Client: The target is biofilm development protein YmgB/AriR: MSDGGDFFTELHPQVAEVLGIAVLQLLAERREPSREALLEVIQVLWQEGDADLPVELAIDVLSIK

The starting antibody Fv, numbered sequentially along each chain, is: VH: EVQLVESGGGLVQPGGSLRLSCAASGFTFSTGAMHWVRQAPGKGLEWVAYIRVDDGRTYYADSVKGRFTISADTSKNTAYLQMNSLRAEDTAVYYCARVELTSPSSYKIYWGQGTLVTVSS VL: DIQMTQSPSSLSASVGDRVTITCRASQSIYDYLAWYQQKPGKAPKLLIYSATSLQSGVPSRFSGSRSGTDFTLTISSLQPEDFATYYCQQIYSTPWTFGQGTKVEIK

Computed backbone of the complex, before any changes:
């Protein structure tokens, strides 16, 4: 069975990093975390360059109902 | 089950146009990304185009920029590749592909069976 | 763009042989690497995802490994149905890029 970090261990580390940065950004803005707020922050922070799979998967994780 | 089915391939003259379709089922089409990848006869695989369906962002390989346009129609669960100004080097089997989460911690890439485009006089 | 250098381009082997195919990425792609098997006239079939994870329904004789930017596909005991062309692919970032392919032929 997985260890105590199961979600982030099984979630690719780079996807977890994207989500973590988004949470830290919300905290710096003194905003309450929500699925919607996280999606907004990710869209703003990663608007440029090529499509990086960790960012795309982070958005997909947050879109799971 | 996830299914991707390409169609619209055929024979076309250089300079002509062709529109490929990728009909999708078995997942939520309105979110996530769709890709086109091609393989010329006897050659390796070459990525062609990307669309993020939920926000419309697109990216293209340099070899097709300005000539090809990827799009999606969520009402038909279908992605499209509009190919204009076709050249002999565009001759290939064209596949659509999708990376899909299968759980919060894992993903898979799915491929269609391909559609042949032949650009020849 | 991230380049994938695959070797060898072809090899000849007998049923029962251990086969090793390698890919090197030109920069870090972490574990975002897939291996495919392709037979003539067919779409690529996914064997390994996330560098080391065996796709469901793929025989356990297939395995993947990673050391930094070097990736290896191993077939522990080659079977008749394994004669095909194999490709690696990075899925870390667009443009997606593929190794040149390795054709595994009957010796």

Where does it sit?

Consultant: On a largely helical surface, where target Leu53, Pro54 and Leu57 form a hydrophobic patch amid the acidic Asp52, Glu56 and Asp60. The VH and VL loops also reach target Gly49 to Ala51 and the stretch from Glu10 to Gln14. All structures and binding effects here are computed rather than measured, and may be mistaken.

Client: Does VH Ser105 to Asn weaken or strengthen the grip?

Consultant: Neither; the predicted grip is essentially unchanged. This CDR-H3 serine touches target Glu10. Asparagine adds a hydrogen bond to its backbone and a contact with Leu11, without evident benefit. The starting design remains our baseline.

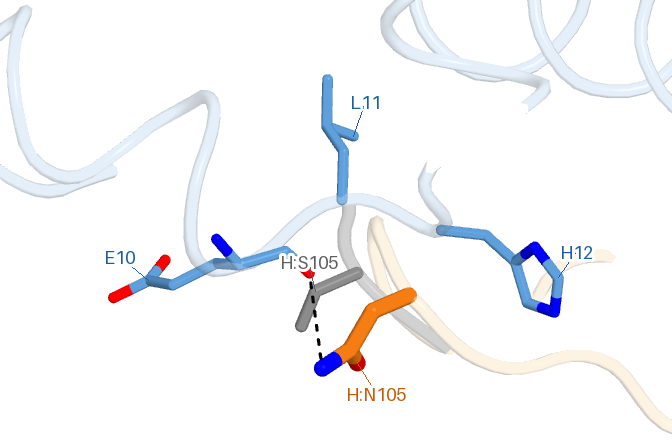
VH Ser105 to Asn near target Glu10, Leu11 and His12, with the old side chain gray, the new one orange and the target blue. Here and below, any dashes link polar atoms that lie close in one sampled model; the discussion ignores those that don't recur across predictions.

Client: Would VL Tyr32 to Phe be preferred over the baseline?

Consultant: Yes, it is predicted to bind better and becomes the baseline. The CDR-L1 ring still lies against target His12, Gln14, Leu53 and Pro54, but loses its hydrogen bond to Gln14. Perhaps that bond does not repay the cost of taking a hydroxyl out of water beside hydrophobic residues.

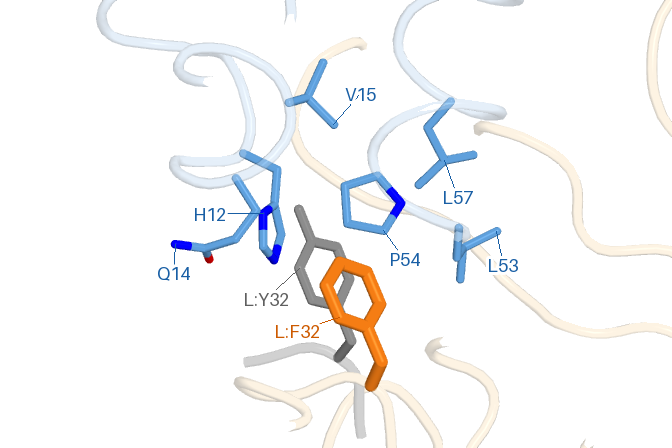
VL Tyr32 to Phe among target His12, Gln14, Leu53 and Pro54.

Client: Compare VL Tyr30 to Phe with the baseline: which binds more tightly?

Consultant: Neither; they look equivalent in the predictions. Either CDR-L1 ring rests on target Gln14, so the hydroxyl seems to matter little. Tyr30 stays.

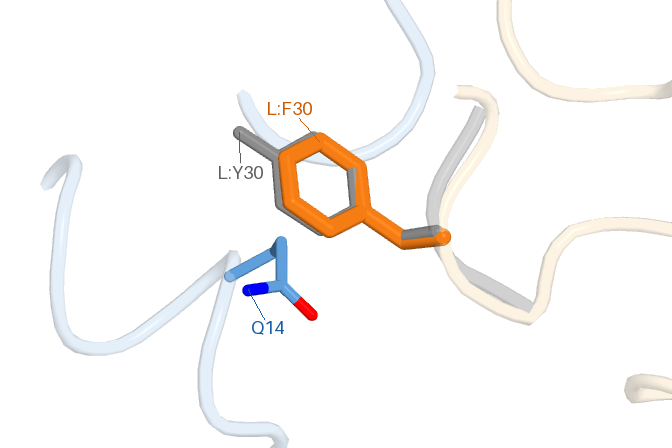
VL Tyr30 to Phe beside target Gln14.

Client: Does VH Thr31 to Ser strengthen or weaken the complex?

Consultant: It is predicted to do neither. This CDR-H1 position has no lasting target contact with or without the methyl group, and we keep threonine.

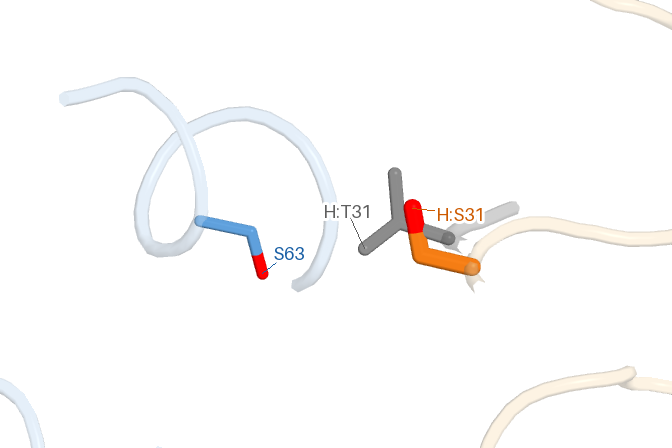
VH Thr31 to Ser near target Ser63.

Client: What is your verdict on VH Tyr107 to Thr with VL Tyr92 to Leu and VL Thr94 to Ala?

Consultant: Very unfavourable; predicted binding falls steeply, so the baseline stands. VH Tyr107 in CDR-H3 covers target Leu53 and Leu57. In CDR-L3, Tyr92 touches target Pro54 and forms a backbone hydrogen bond with Leu53, while Thr94 bonds to the backbone of Ala51. The mutant has no reliable modelled placement. Losing two rings and a hydroxyl may remove too much support, but I cannot single out one mutation.

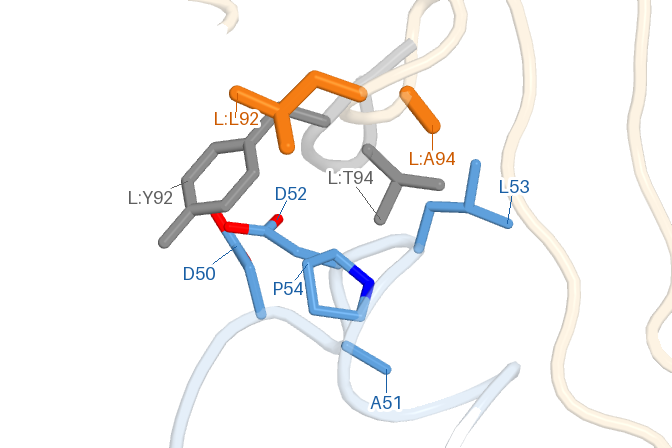
VL Tyr92 to Leu and VL Thr94 to Ala along target Asp50 to Pro54.

Client: Is the grip weaker or stronger with VH Asp55 to Glu?

Consultant: About the same, by prediction. The CDR-H2 aspartate has no persistent contact, while the longer glutamate hydrogen-bonds to target Gln43. Water may compete well for that bond. Asp55 stays.

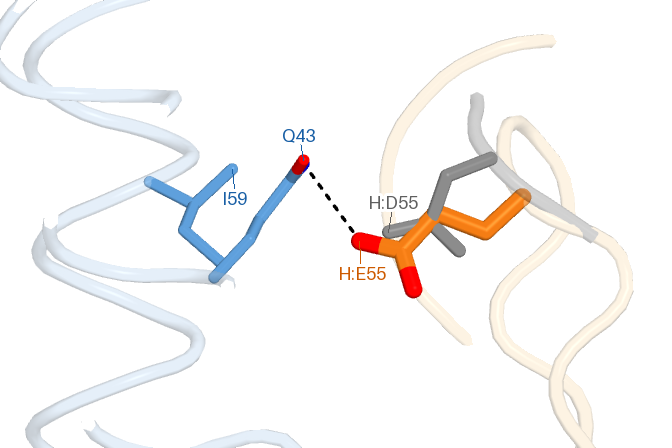
VH Asp55 to Glu near target Gln43 and Ile59.

Client: Would you prefer a mutant combining VH Arg57 to Ile, VL Phe32 to Tyr and VL Ile91 to Leu?

Consultant: No, the baseline is predicted to bind far better. Isoleucine loses the salt bridge from VH Arg57, in CDR-H2, to target Glu56, and VH Arg52 loses its own to Asp60. VL Tyr32 regains the bond to target Gln14 but leaves His12, while VL Leu91 in CDR-L3 still touches Leu53. Lost charge pairing and the restored hydroxyl may both contribute.

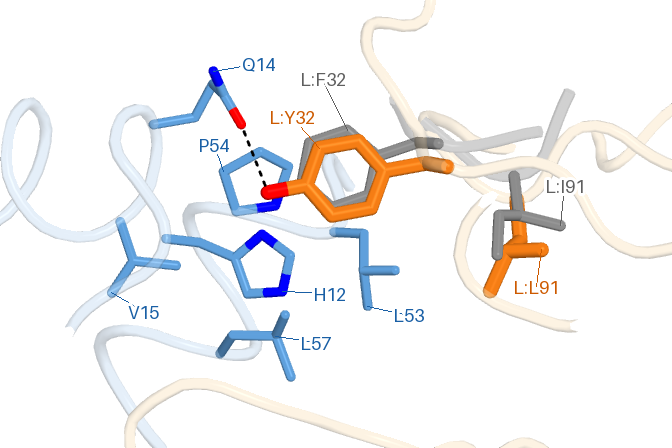
VL Phe32 to Tyr and VL Ile91 to Leu around target His12, Gln14, Leu53 and Pro54.

Client: Which binds more tightly, VH Tyr59 to Leu or the baseline?

Consultant: The mutant, in the predictions, so it becomes the baseline. The CDR-H2 tyrosine lies along target Gly49, Asp50 and Ala51; leucine keeps only the last two. VH Arg57 trades its salt bridge with target Glu56 for a hydrogen bond to the Gly49 backbone. The smaller side chain may give the arginine room to reach that loop.

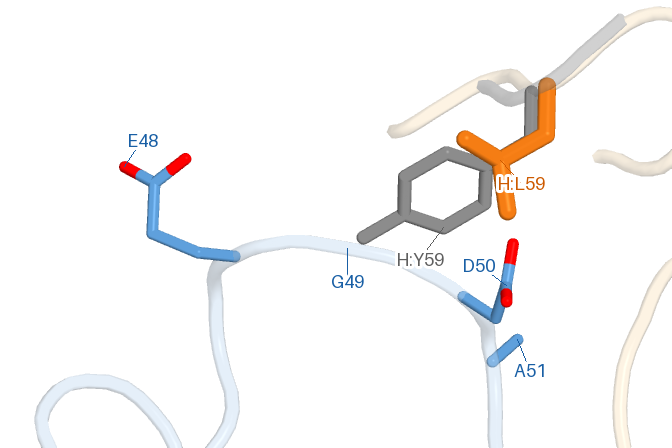
VH Tyr59 to Leu beside target Glu48 to Ala51.

Client: Do VH Asp54 to Lys, VH Pro104 to Thr and VL Ile91 to Met together strengthen or weaken the complex?

Consultant: They are predicted to strengthen it, and all three enter the baseline. In CDR-H3, Thr104 hydrogen-bonds to the backbone of target Glu10, which proline only brushes. Lys54 in CDR-H2, like the aspartate, only grazes the target, though its charge may suit this acidic surface. VL Met91 keeps the contact with target Leu53. The backbone of VH Gly32 gains a bond to target Asp60, while VH Arg52 loses its Asp60 salt bridge and its bond to the Glu56 backbone. The credit cannot be apportioned.

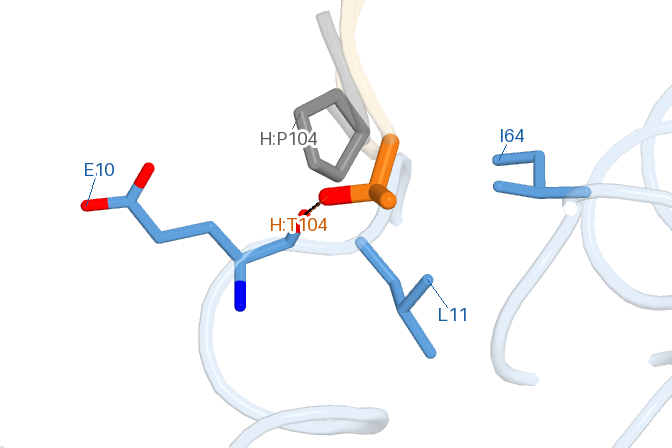
VH Pro104 to Thr near target Glu10, Leu11 and Ile64.

Client: How do you judge VH Arg52 to Tyr with VH Tyr107 to Leu and VL Asp31 to Glu?

Consultant: Strongly unfavourable; expected binding drops sharply, and none is kept. In CDR-H2, Tyr52 adds contacts with target Trp46 and Asp60 but forfeits arginine's salt bridge to Glu56. VH Leu107 leaves target Leu53 and Leu57 for His12. VL residue 31 bonds to target His12 either way. The new contacts probably cannot replace the charge pair and hydrophobic cover, though no mutation is isolated.

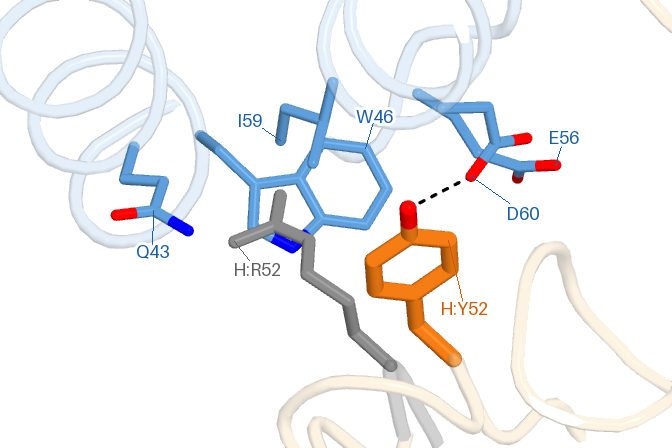
VH Arg52 to Tyr among target Trp46, Glu56, Ile59 and Asp60.

Client: Does VH Arg57 to Ile alone loosen or tighten the grip?

Consultant: It loosens the predicted grip, so arginine stays. Isoleucine cannot replace the hydrogen bond to the target Gly49 backbone and finds no stable contact. VH Thr31, Gly32 and Arg52 also lose contacts with target Ser63, Asp60 and Ile59, respectively. This suggests that Arg57 helps seat VH, and fits the earlier triple mutant containing Ile57.

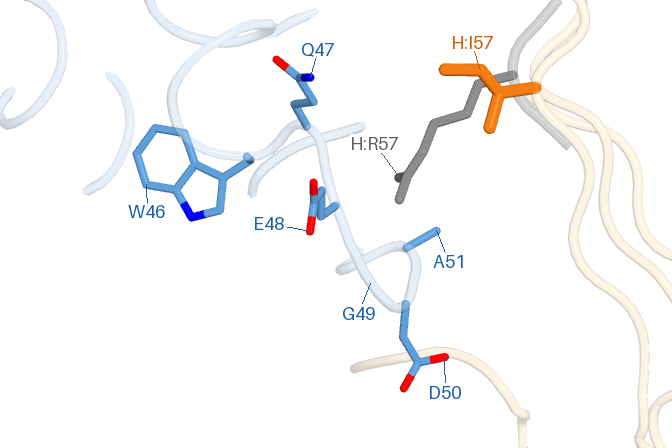
VH Arg57 to Ile beside target Trp46 to Ala51.

Client: Is VH Tyr50 to Phe preferable to the baseline?

Consultant: No; neither is predicted to bind better. The CDR-H2 ring stays against target Ala51 and Glu56, and the lost hydrogen bond to Glu56 appears dispensable. We keep tyrosine.

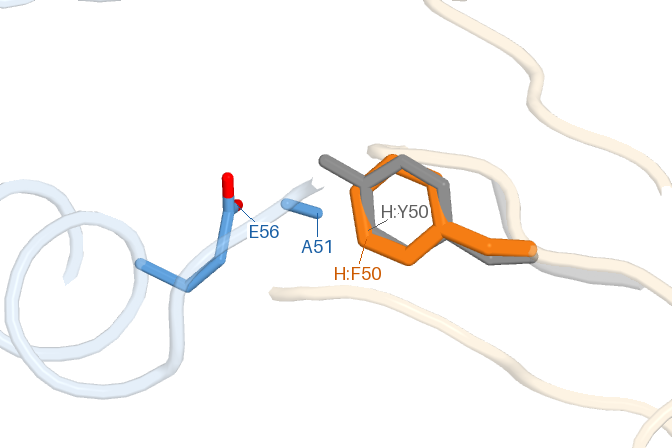
VH Tyr50 to Phe against target Ala51 and Glu56.

Client: Between VH Tyr107 to Ile and the baseline, which holds more tightly?

Consultant: The baseline, as modelled. Isoleucine keeps target Leu57 but exchanges Leu53 for His12. Nearby, VH Leu101 loses target Asp60 and Val61, and VH Ser105 loses Leu11. The ring probably spans both leucines and supports CDR-H3, consistent with the poorer mutants containing threonine or leucine here.

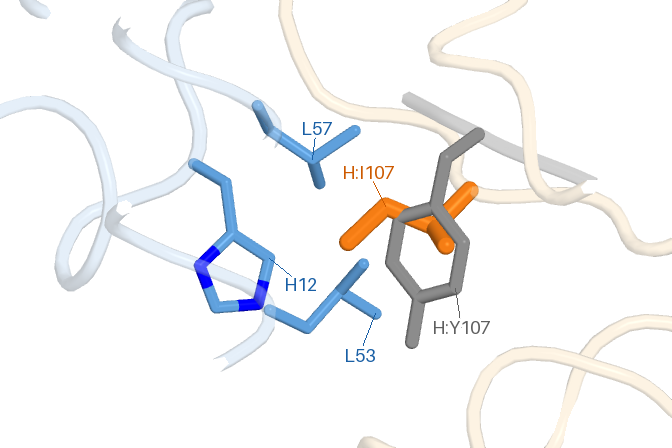
VH Tyr107 to Ile near target His12, Leu53 and Leu57.

Client: Is the complex stronger or weaker with VH Tyr50 to Lys, VH Lys54 to Phe and VH Ser105 to Leu?

Consultant: Much weaker by prediction, so the baseline is unchanged. Lys50 forms a salt bridge with target Glu56 but gives up Ala51. Phe54 meets target Gln43 and Ile59, and Leu105 adds Phe7 to its Leu11 contact. However, VH Arg52 loses target Glu56 and Ile59, VH Arg57 loses Gly49, and VH Glu100 comes near the like-charged Asp60. Lys50 may displace Arg52, but the three effects cannot be separated.

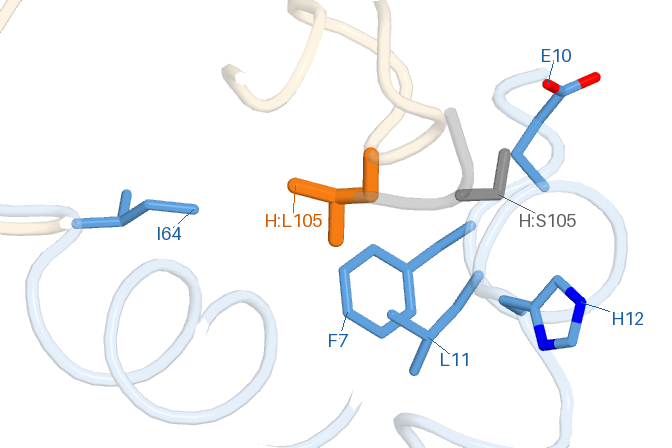
VH Ser105 to Leu near target Phe7, Glu10 and Leu11.

Client: What verdict would you give VH Thr31 to Tyr?

Consultant: Neutral; predicted binding is flat. Threonine touches target Ser63 in this baseline, and the larger ring also reaches Asp60 with no evident gain. Thr31 stays.

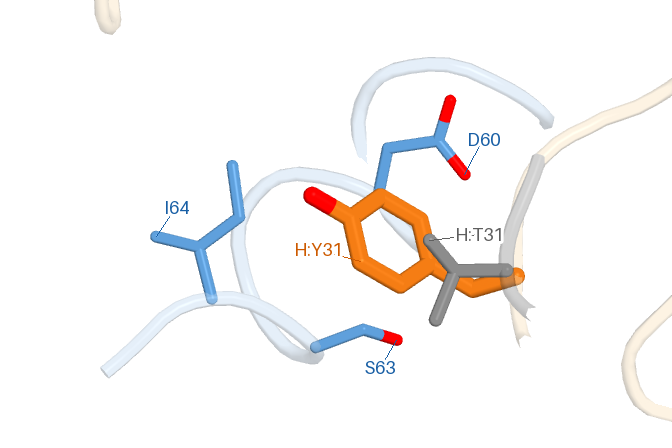
VH Thr31 to Tyr near target Asp60, Ser63 and Ile64.

Client: Does VH Thr31 to Arg weaken or strengthen the grip?

Consultant: Neither; the computed grip hardly moves, so threonine remains. Arginine keeps target Ser63 and adds Asp60 and Ile64, but forms no salt bridge. With serine and tyrosine also neutral, this position seems tolerant.

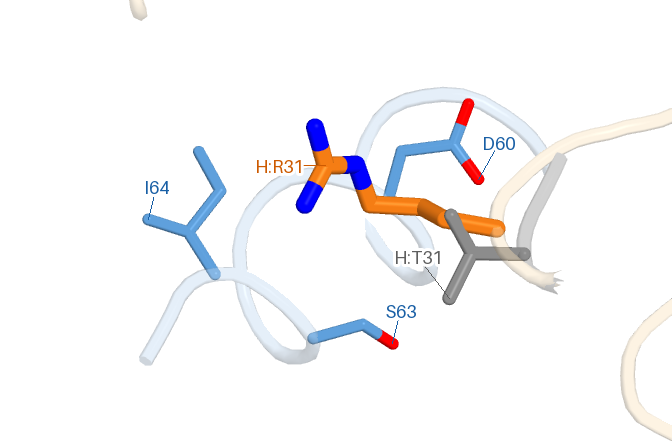
VH Thr31 to Arg near target Asp60, Ser63 and Ile64.

Client: Which design is best overall?

Consultant: The one carrying VH Lys54, Leu59 and Thr104 with VL Phe32 and Met91. It is predicted to bind far better than the start, with a confidently modelled interface: VH: EVQLVESGGGLVQPGGSLRLSCAASGFTFSTGAMHWVRQAPGKGLEWVAYIRVKDGRTLYADSVKGRFTISADTSKNTAYLQMNSLRAEDTAVYYCARVELTSTSSYKIYWGQGTLVTVSS VL: DIQMTQSPSSLSASVGDRVTITCRASQSIYDFLAWYQQKPGKAPKLLIYSATSLQSGVPSRFSGSRSGTDFTLTISSLQPEDFATYYCQQMYSTPWTFGQGTKVEIK

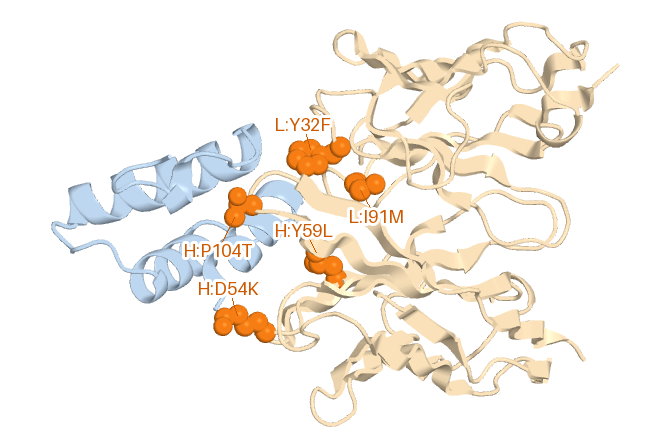
The final complex, with the target pale blue, the binder pale orange and side chains differing from the start as orange spheres.

Client: What does this target want from a binder?

Consultant: The predictions favor hydrophobic cover over target Leu53, Pro54 and Leu57: phenylalanine at VL 32 and tyrosine at VH 107, alongside VH Val99, VH Leu101 and VL Met91. VL Tyr92, Ser93 and Thr94 add hydrogen bonds along target Ala51 to Leu53, though none is tested alone.

Around that patch, they favor VH Arg52 paired with target Glu56, VH Arg57 reaching the Gly49 backbone, and leucine over tyrosine at VH 59. VH Lys54, VH Thr104 and VL Met91 are supported only as a group. VH 31 tolerates varied side chains, and the hydroxyls of VH Tyr50 and VL Tyr30 look optional.

They argue against shrinking VH Tyr107, putting isoleucine at VH 57 or restoring the hydroxyl at VL 32. Be wary, too, of combinations that gain new contacts while breaking those of the two arginines.